The target was an HpaII family restriction endonuclease from Sphingobacteriaceae, possibly a single domain of it.

Target sequence: MYIFVTMLQGLKALYIVIRNGEAICFETNLRAFVRKFEEIEGESRNFDFFYRKFKRERLFKLTLSGKEYTFQKLL

Starting nanobody (VHH), numbered sequentially along the chain: EVQLVESGGGLVQAGESLRLSCAASGSIANALFLGWYRQPPGKQREGVAAIIGSRYIMYAESVKGRFAISKANAKNTVYLQMNSLRPEDTAVYYCKVAFIGSEYWGQGTQVTVSS

Here is the predicted structure of the unmutated complex.
Amino acid sequence: MYIFVTMLQGLKALYIVIRNGEAICFETNLRAFVRKFEEIEGESRNFDFFYRKFKRERLFKLTLSGKEYTFQKLL
Amino acid sequence: EVQLVESGGGLVQAGESLRLSCAASGSIANALFLGWYRQPPGKQREGVAAIIGSRYIMYAESVKGRFAISKANAKNTVYLQMNSLRPEDTAVYYCKVAFIGSEYWGQGTQVTVSS
């Protein structure tokens, strides 16, 4: 098990992408989240897509490179 | 639907310890997020500690090194061990459990730390 400590204080949101029941990455800032996910999935959408999508839905799915990802905004 | 019940709060002196428990009415083994929040008097609710997925733990900077979050899947229970308590830790403490597509909050337990 790999454990690390990060700061929760003052958080407005936690952005998570899940695949096969496992959190692939997460960030507390949407721009940072999009950049981190782009490093993992080359077929990712841009920041504007995620910004508008998360304004309407706290949970959604995308199929990218034949893989299904679930995105969830917490907090 | 999952119901969450916090317990273990109370009145203690600064420097003492408390252990909070959050008992869930269903399995937490597949939870995406297990966390503790607190609401100090007259302030907004703030995050304290969280387990994300099965392997990531986060703490608020103000509690790092003093508090420890853990879980027991067999008991469907999340814990918060609070050591070296300070008056500023006084708050109502809430647990939160999130799954894909659903979130649940407990009703809260009061922790009061006197000088």

None of these binders was made or tested, and every structure and binding effect below is a prediction.

## Trial 1: L32K, I57L, F99E

Three mutations went in together, one per CDR. Binder Leu32 had rested against target Ile16 and Ile18, Ile57 had touched target Ile3, and Phe99 had made a backbone hydrogen bond to target Gln72.

The combination appeared to impair predicted binding, so the starting design stayed. The variant could not be placed reliably on the target. A lysine beside two isoleucines was a plausible liability, but no mutation could be singled out.

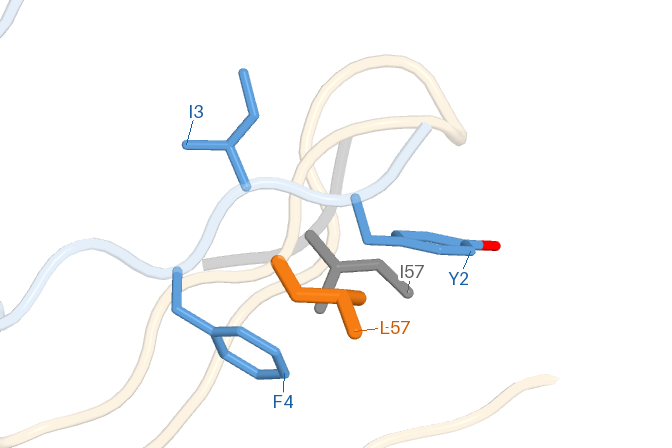
I57L near target Tyr2, Ile3 and Phe4, with the old side chain in gray, the new one in orange and target residues in blue. These views use one predicted model apiece and draw its polar contacts as dashes; the description keeps to bonds found in a majority of the models.

## Trial 2: I52L

Binder Ile52, in CDR2, had sat against target Leu14 and Phe26, both strand residues.

I52L was expected to weaken the complex, and it was dropped. No dependable binding geometry emerged. Leucine is as large and as greasy as isoleucine but branches one carbon further out, so this spot probably cared about shape as well as hydrophobicity.

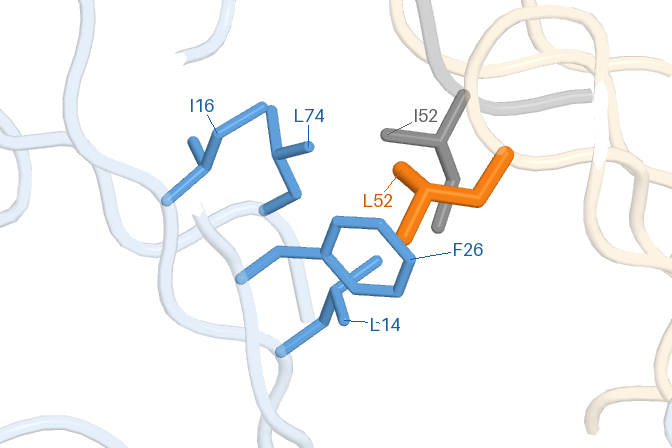
I52L with target Leu14, Ile16, Phe26 and Leu74.

## Trial 3: F33Y

This added a hydroxyl to binder Phe33 in CDR1, whose ring had contacted target Leu14 and Leu74.

When F33Y was introduced, predicted binding was essentially unchanged, and the starting design was retained. Tyr33 touched the same two leucines, while binder Tyr59 lost its backbone hydrogen bond with target Leu8. The ring seemed to do the work, with the hydroxyl tolerated but finding no partner.

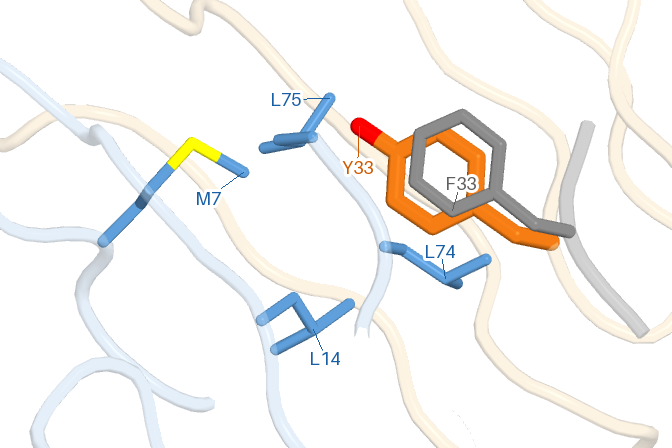
F33Y with target Met7, Leu14, Leu74 and Leu75.

## Trial 4: I57L, M58Y, F99I

In the binder's CDR2, Ile57 had touched target Ile3, and Met58 had lain against target Thr6 and Leu8. Phe99 in CDR3 had hydrogen-bonded to target Gln72 through its backbone.

Against the target, this form was predicted to perform better than the starting design, and all three mutations were carried forward.

Leu57 now contacted target Tyr2 and Phe4 and made backbone-to-backbone hydrogen bonds with target Ile3 and Val5, much as neighboring strands do. Ile99 kept the bond to Gln72. Target Leu11 met binder Tyr58, Phe33 and Tyr37, the last also hydrogen-bonding to its backbone. In exchange, binder Tyr56, Tyr59 and Glu61 lost contacts with target Phe4, Leu8 and Met7, respectively.

The backbone pairing and the aromatic cover over Leu11 may explain the gain, but the credit belonged to the set. I57L had also been in trial 1, in different company and with the opposite result.

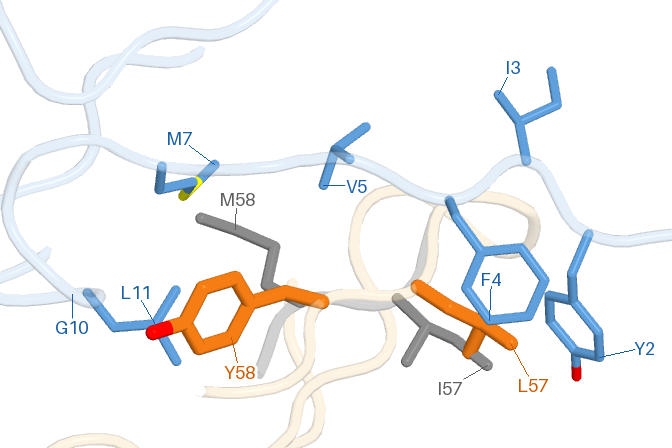
I57L and M58Y with target Tyr2 through Val5, Met7, Gly10 and Leu11.

## Trial 5: L32S

In the best design so far, binder Leu32 in CDR1 had leaned on target Ile18.

The computed comparison of L32S with that design came out far worse, and the mutation was discarded. The prediction gave no trustworthy complex. Serine is short and polar, so it likely left Ile18 without a nonpolar partner, a concern that also applied to the lysine in trial 1.

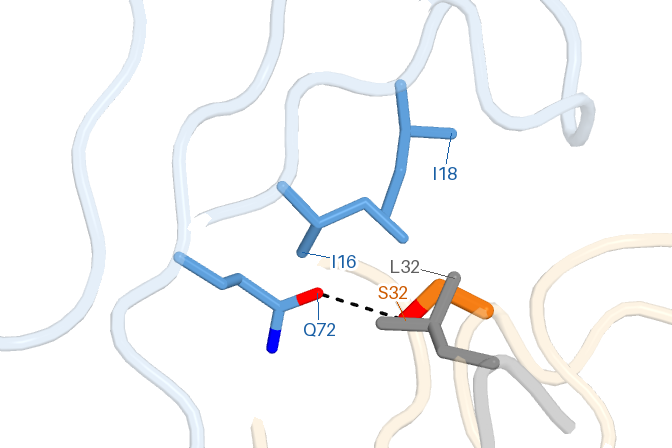
L32S with target Ile16, Ile18 and Gln72.

## Trial 6: I51L, R55K, Y56F

All three were conservative CDR2 mutations. Binder Ile51 had only grazed target Tyr2, Arg55 had paired backbones with target Ile3, and Tyr56 had contacted target Ile3, Val5 and Phe26.

My guess from the prediction was that the set weakened binding, and it was not kept. Yet Leu51 sat more fully against Tyr2, Lys55 held the backbone bond, and Phe56 retained all three partners. The contacts did not explain the loss.

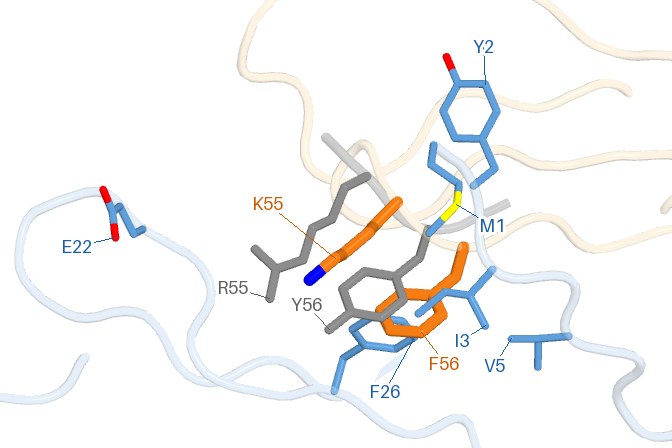
Y56F and R55K with target Met1, Tyr2, Ile3, Val5, Glu22 and Phe26.

## Trial 7: F33V, I52L, I100M

Binder Phe33 had contacted target Leu11 and Leu74, and Ile52 had met target Leu14 and Phe26. Ile100 in CDR3 had just brushed target Ile18, Leu59, Thr70 and Gln72.

These mutations appeared to impair predicted binding severely, and none was retained. The binder's position on the target became uncertain. I52L had already scored poorly alone, and trading a ring for a small valine may have removed further packing. Nothing separate could be said about I100M.

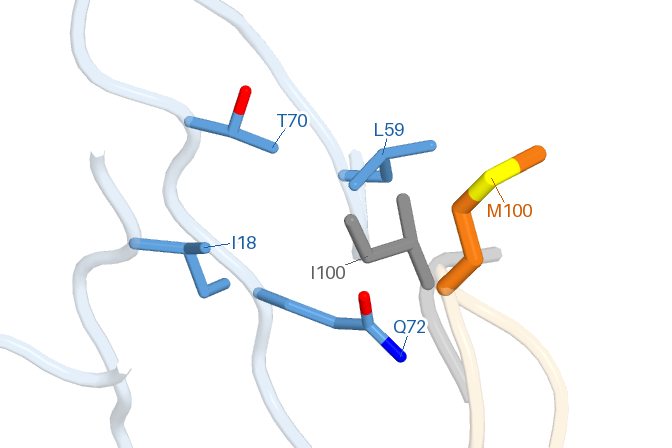
I100M, with the variant laid onto the earlier design's pose, near target Ile18, Leu59, Thr70 and Gln72.

## Trial 8: Y58E

The ring of binder Tyr58 in CDR2 had lain against Leu11, in a loop of the target.

Y58E was expected to weaken the complex, so tyrosine stayed. No reliable arrangement was found for the variant. Glutamate offers little surface to a leucine and is costly to strip of water, which probably made it a poor match for this uncharged loop.

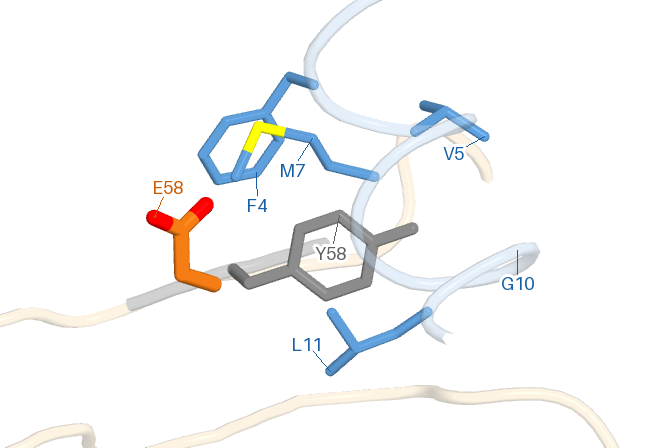
Y58E with target Phe4, Val5, Met7, Gly10 and Leu11.

## Trial 9: Y56I

Binder Tyr56 in CDR2 had spanned target Ile3, Val5 and Phe26.

When Y56I was put into the best design so far, predicted binding was weakened, and the mutation was left out. The new contacts could not be established. Isoleucine is hydrophobic, but it presumably lacked the reach and flat face needed to bridge the target's N-terminal segment and Phe26.

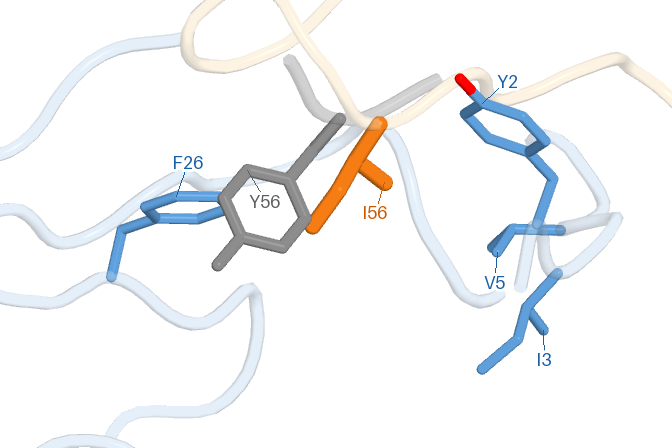
Y56I with target Tyr2, Ile3, Val5 and Phe26.

## Trial 10: G101R

Binder Gly101 in CDR3 had made a backbone hydrogen bond to target Gln72.

Against the target, the G101R form was predicted to perform worse than the best design so far, and it was set aside.

Arg101 kept that bond and reached target Leu59, while binder Ile100 settled against target Ile18. However, binder Glu103 lost its salt bridge with target Arg58, and target Leu11 lost both its hydrogen bond from binder Tyr37 and its contact with binder Ala50. An added positive charge near Arg58 may have cost more than the extra packing returned.

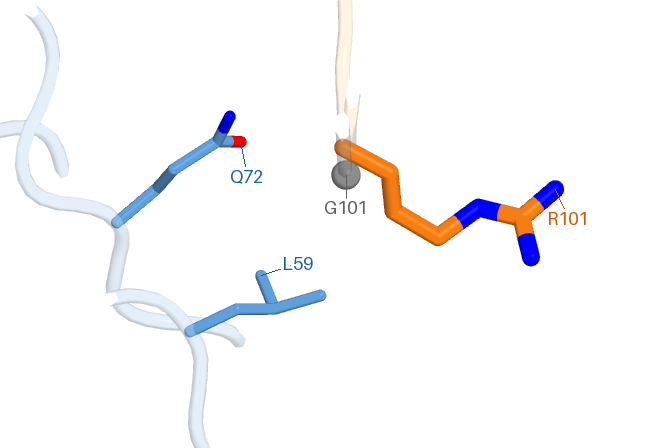
G101R with target Leu59 and Gln72.

## Trial 11: I52W

Binder Ile52, still lying against target Leu14 and Phe26, became tryptophan.

Set beside the best design so far, I52W was computed to be far worse, and isoleucine remained. The variant had no well-defined bound position. Together with I52L, this suggested a snug site that suited isoleucine's shape and had little room for an indole.

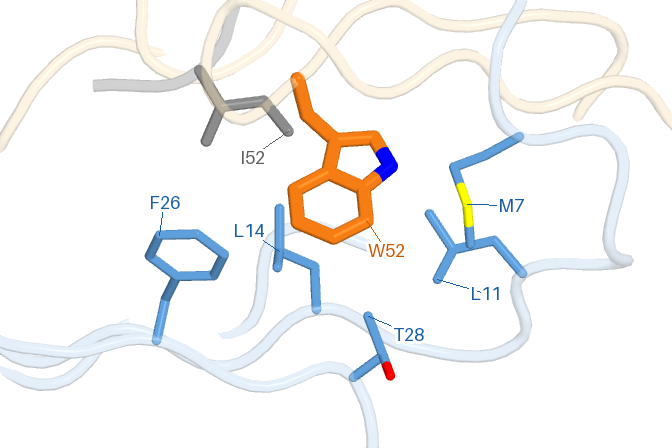
I52W with target Met7, Leu11, Leu14, Phe26 and Thr28.

## Trial 12: L57V

Binder Leu57 had contacted target Tyr2 and Phe4 while pairing its backbone with target Ile3 and Val5.

Going by the prediction, my guess was that L57V weakened binding, and it was not adopted. Val57 only skimmed Phe4, and the backbone bonds were gone. Binder Tyr37 and Ala50 also stopped packing against target Leu11, and binder Tyr56 left target Ile3. Valine and the original isoleucine both branch next to the backbone, and neither showed this pairing, so leucine's shape may have helped seat the segment.

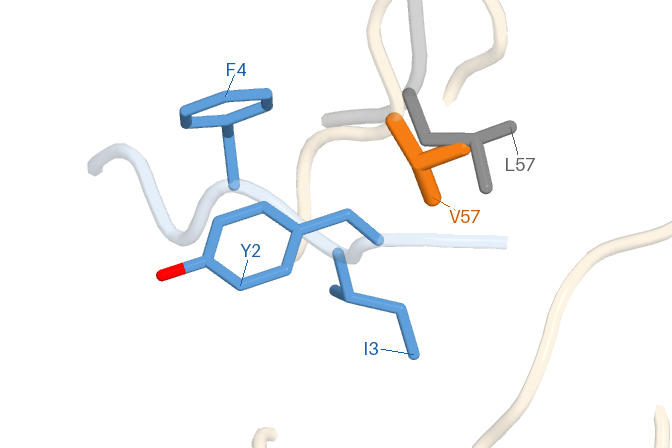
L57V with target Tyr2, Ile3 and Phe4.

## Trial 13: R55P, L57Y, I100V

Binder Arg55 had paired backbones with target Ile3. Leu57 had done so with target Ile3 and Val5, besides touching target Tyr2 and Phe4. Ile100 had lightly met target Ile18, Leu59, Thr70 and Gln72.

The trio appeared to impair predicted binding and was dropped. No credible complex resulted. Proline lacks an amide hydrogen and restricts the backbone, so it could have upset the pairing, though the other two mutations may have contributed.

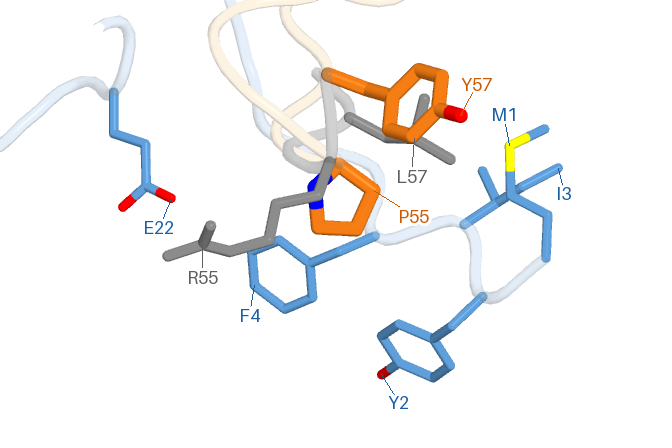
L57Y and R55P with target Met1 through Phe4 and Glu22.

## Trial 14: L32I

Binder Leu32, the CDR1 residue against target Ile18, was exchanged for its isomer.

L32I was expected to strengthen the complex greatly, and the variant became the best design so far.

Ile32 still touched Ile18. Elsewhere, binder Ser54 gained a hydrogen bond to target Glu22, while binder Ala50 and Lys96 lost contact with target Leu11 and Leu75, respectively. Those changes hardly accounted for so large a gain. Isoleucine may have steadied CDR1 while preserving the nonpolar surface that serine lacked.

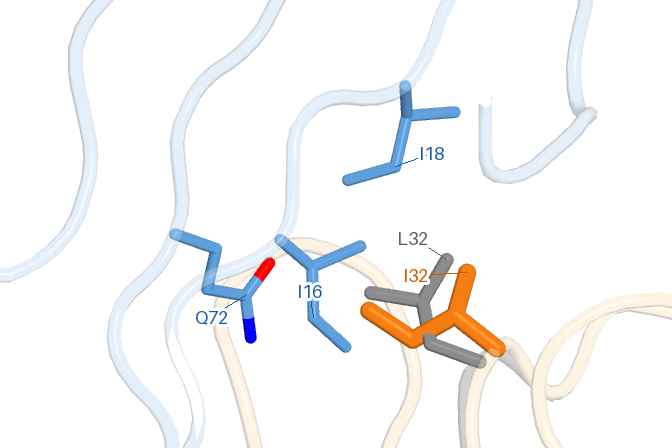
L32I with target Ile16, Ile18 and Gln72.

## Trial 15: F33D

Binder Phe33 had by now been sitting among target Leu11, Leu14 and Leu74.

When F33D was introduced, predicted binding was sharply weakened, so phenylalanine stayed. The variant could not be docked with any certainty. A short carboxylate among three leucines would lose packing and bury an unpaired charge. This fitted a need for a ring here, since tyrosine had been tolerated and the valine-containing variant had fared badly.

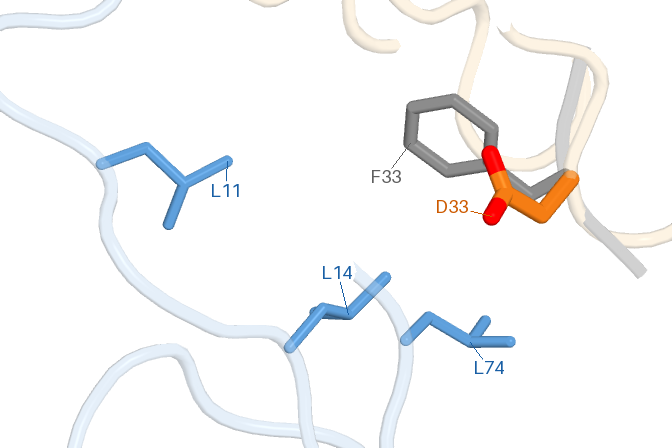
F33D with target Leu11, Leu14 and Leu74.

## Trial 16: Y58K

Binder Tyr58 had been lying along target Leu8, Gly10 and Leu11.

Against the target, the Y58K form was predicted to perform far worse than the best design so far, and it was discarded. Its placement was unresolved. Since glutamate had also lost ground, the loop probably favored a broad, neutral side chain over a charge of either sign.

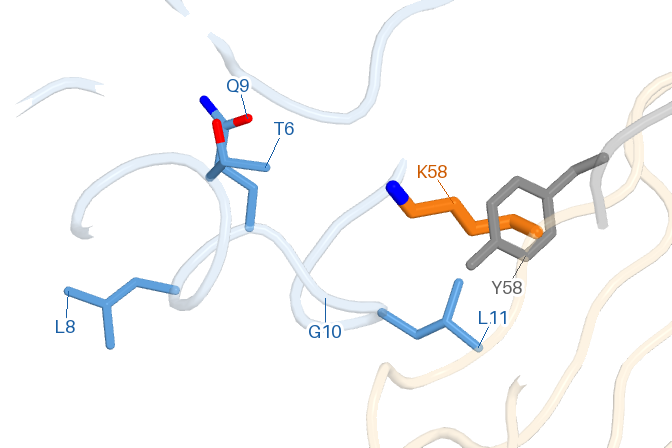
Y58K with target Thr6 and Leu8 through Leu11.

## Trial 17: S54P, Y56W, L57R

In CDR2, binder Ser54 had hydrogen-bonded to target Glu22, and Tyr56 had contacted target Phe4, Thr6 and Phe26. Leu57 had touched target Tyr2 and, in this design's model, paired backbones with target Phe4 and Thr6.

The computed verdict on the set was far worse than the best design so far, and it was not carried forward. No convincing bound structure came out. Losing the serine hydroxyl, enlarging the ring and adding a charge could each have disturbed CDR2, and the trial could not separate them.

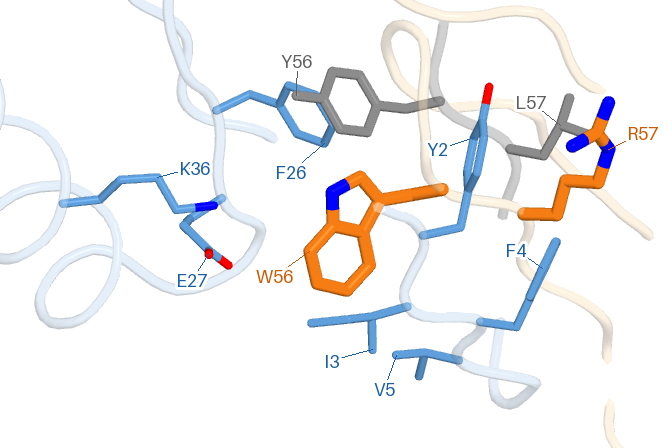
Y56W and L57R with target Tyr2 through Val5, Phe26, Glu27 and Lys36.

## Trial 18: K96Y

Binder Lys96, at the base of CDR3, had made only glancing contact with Leu74 and Leu75 at the target's C-terminal end.

My guess, based on the prediction, was that K96Y strengthened binding, and it was kept.

Tyr96 lay against Leu75 and hydrogen-bonded to its backbone. Binder Tyr37 also met Leu75, while binder Ile32 and Phe33 gained target Leu74 and Leu8, respectively. Binder Phe33 and Tyr58 let go of target Leu11, and Ile52 left target Leu14. Tyrosine likely suited the spot by offering a ring to the leucine side chain and a hydrogen-bonding group to its backbone.

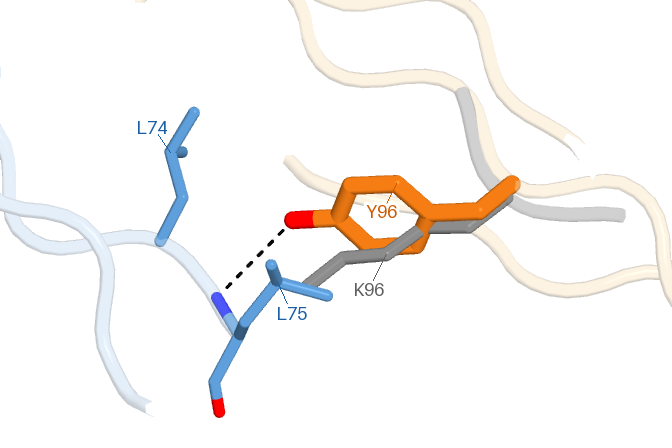
K96Y with target Leu74 and Leu75.

## The final design and its interface

The overall best carried L32I, I57L, M58Y, K96Y and F99I. It was predicted to bind far better than the start, with a confidently modelled interface.

Final sequence: EVQLVESGGGLVQAGESLRLSCAASGSIANAIFLGWYRQPPGKQREGVAAIIGSRYLYYAESVKGRFAISKANAKNTVYLQMNSLRPEDTAVYYCYVAIIGSEYWGQGTQVTVSS

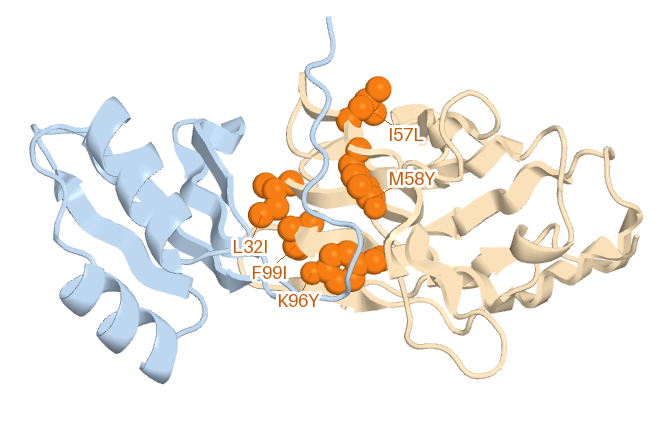
The whole final complex, with the target in pale blue, the binder in pale orange and the side chains that differ from the start as orange spheres.

The predictions favored closely fitted nonpolar side chains on the target's strands. That meant binder Ile32 against target Ile18 and Leu74, an aromatic ring at binder position 33 among target Leu8, Leu14 and Leu74, and binder Ile52 against target Leu8 and Phe26. Even swapping leucine and isoleucine mattered at positions 32 and 52.

Along the target's N-terminal segment, they favored backbone pairing from binder Arg55 and Leu57, although its register varied between models. Binder Tyr56 bridged target Ile3 and Phe26, and Tyr58 covered target Val5, Thr6 and Leu8 while hydrogen-bonding to target Gln9. At the other end, binder Tyr96 held target Leu75, helped by framework Tyr37 and Trp105, which also covered target Leu11.

The favored designs also kept several polar links: binder Ser54 to target Glu22, the backbones of binder Ile99 and Gly101 to target Gln72, and binder Glu103 to target Arg58.

The predictions argued against serine at binder position 32, charge at 33 or 58, leucine or tryptophan at 52, smaller aliphatic residues at 56 or 57, and arginine at 101. Prolines at 54 and 55 were also suspect, though they were only tried alongside other mutations.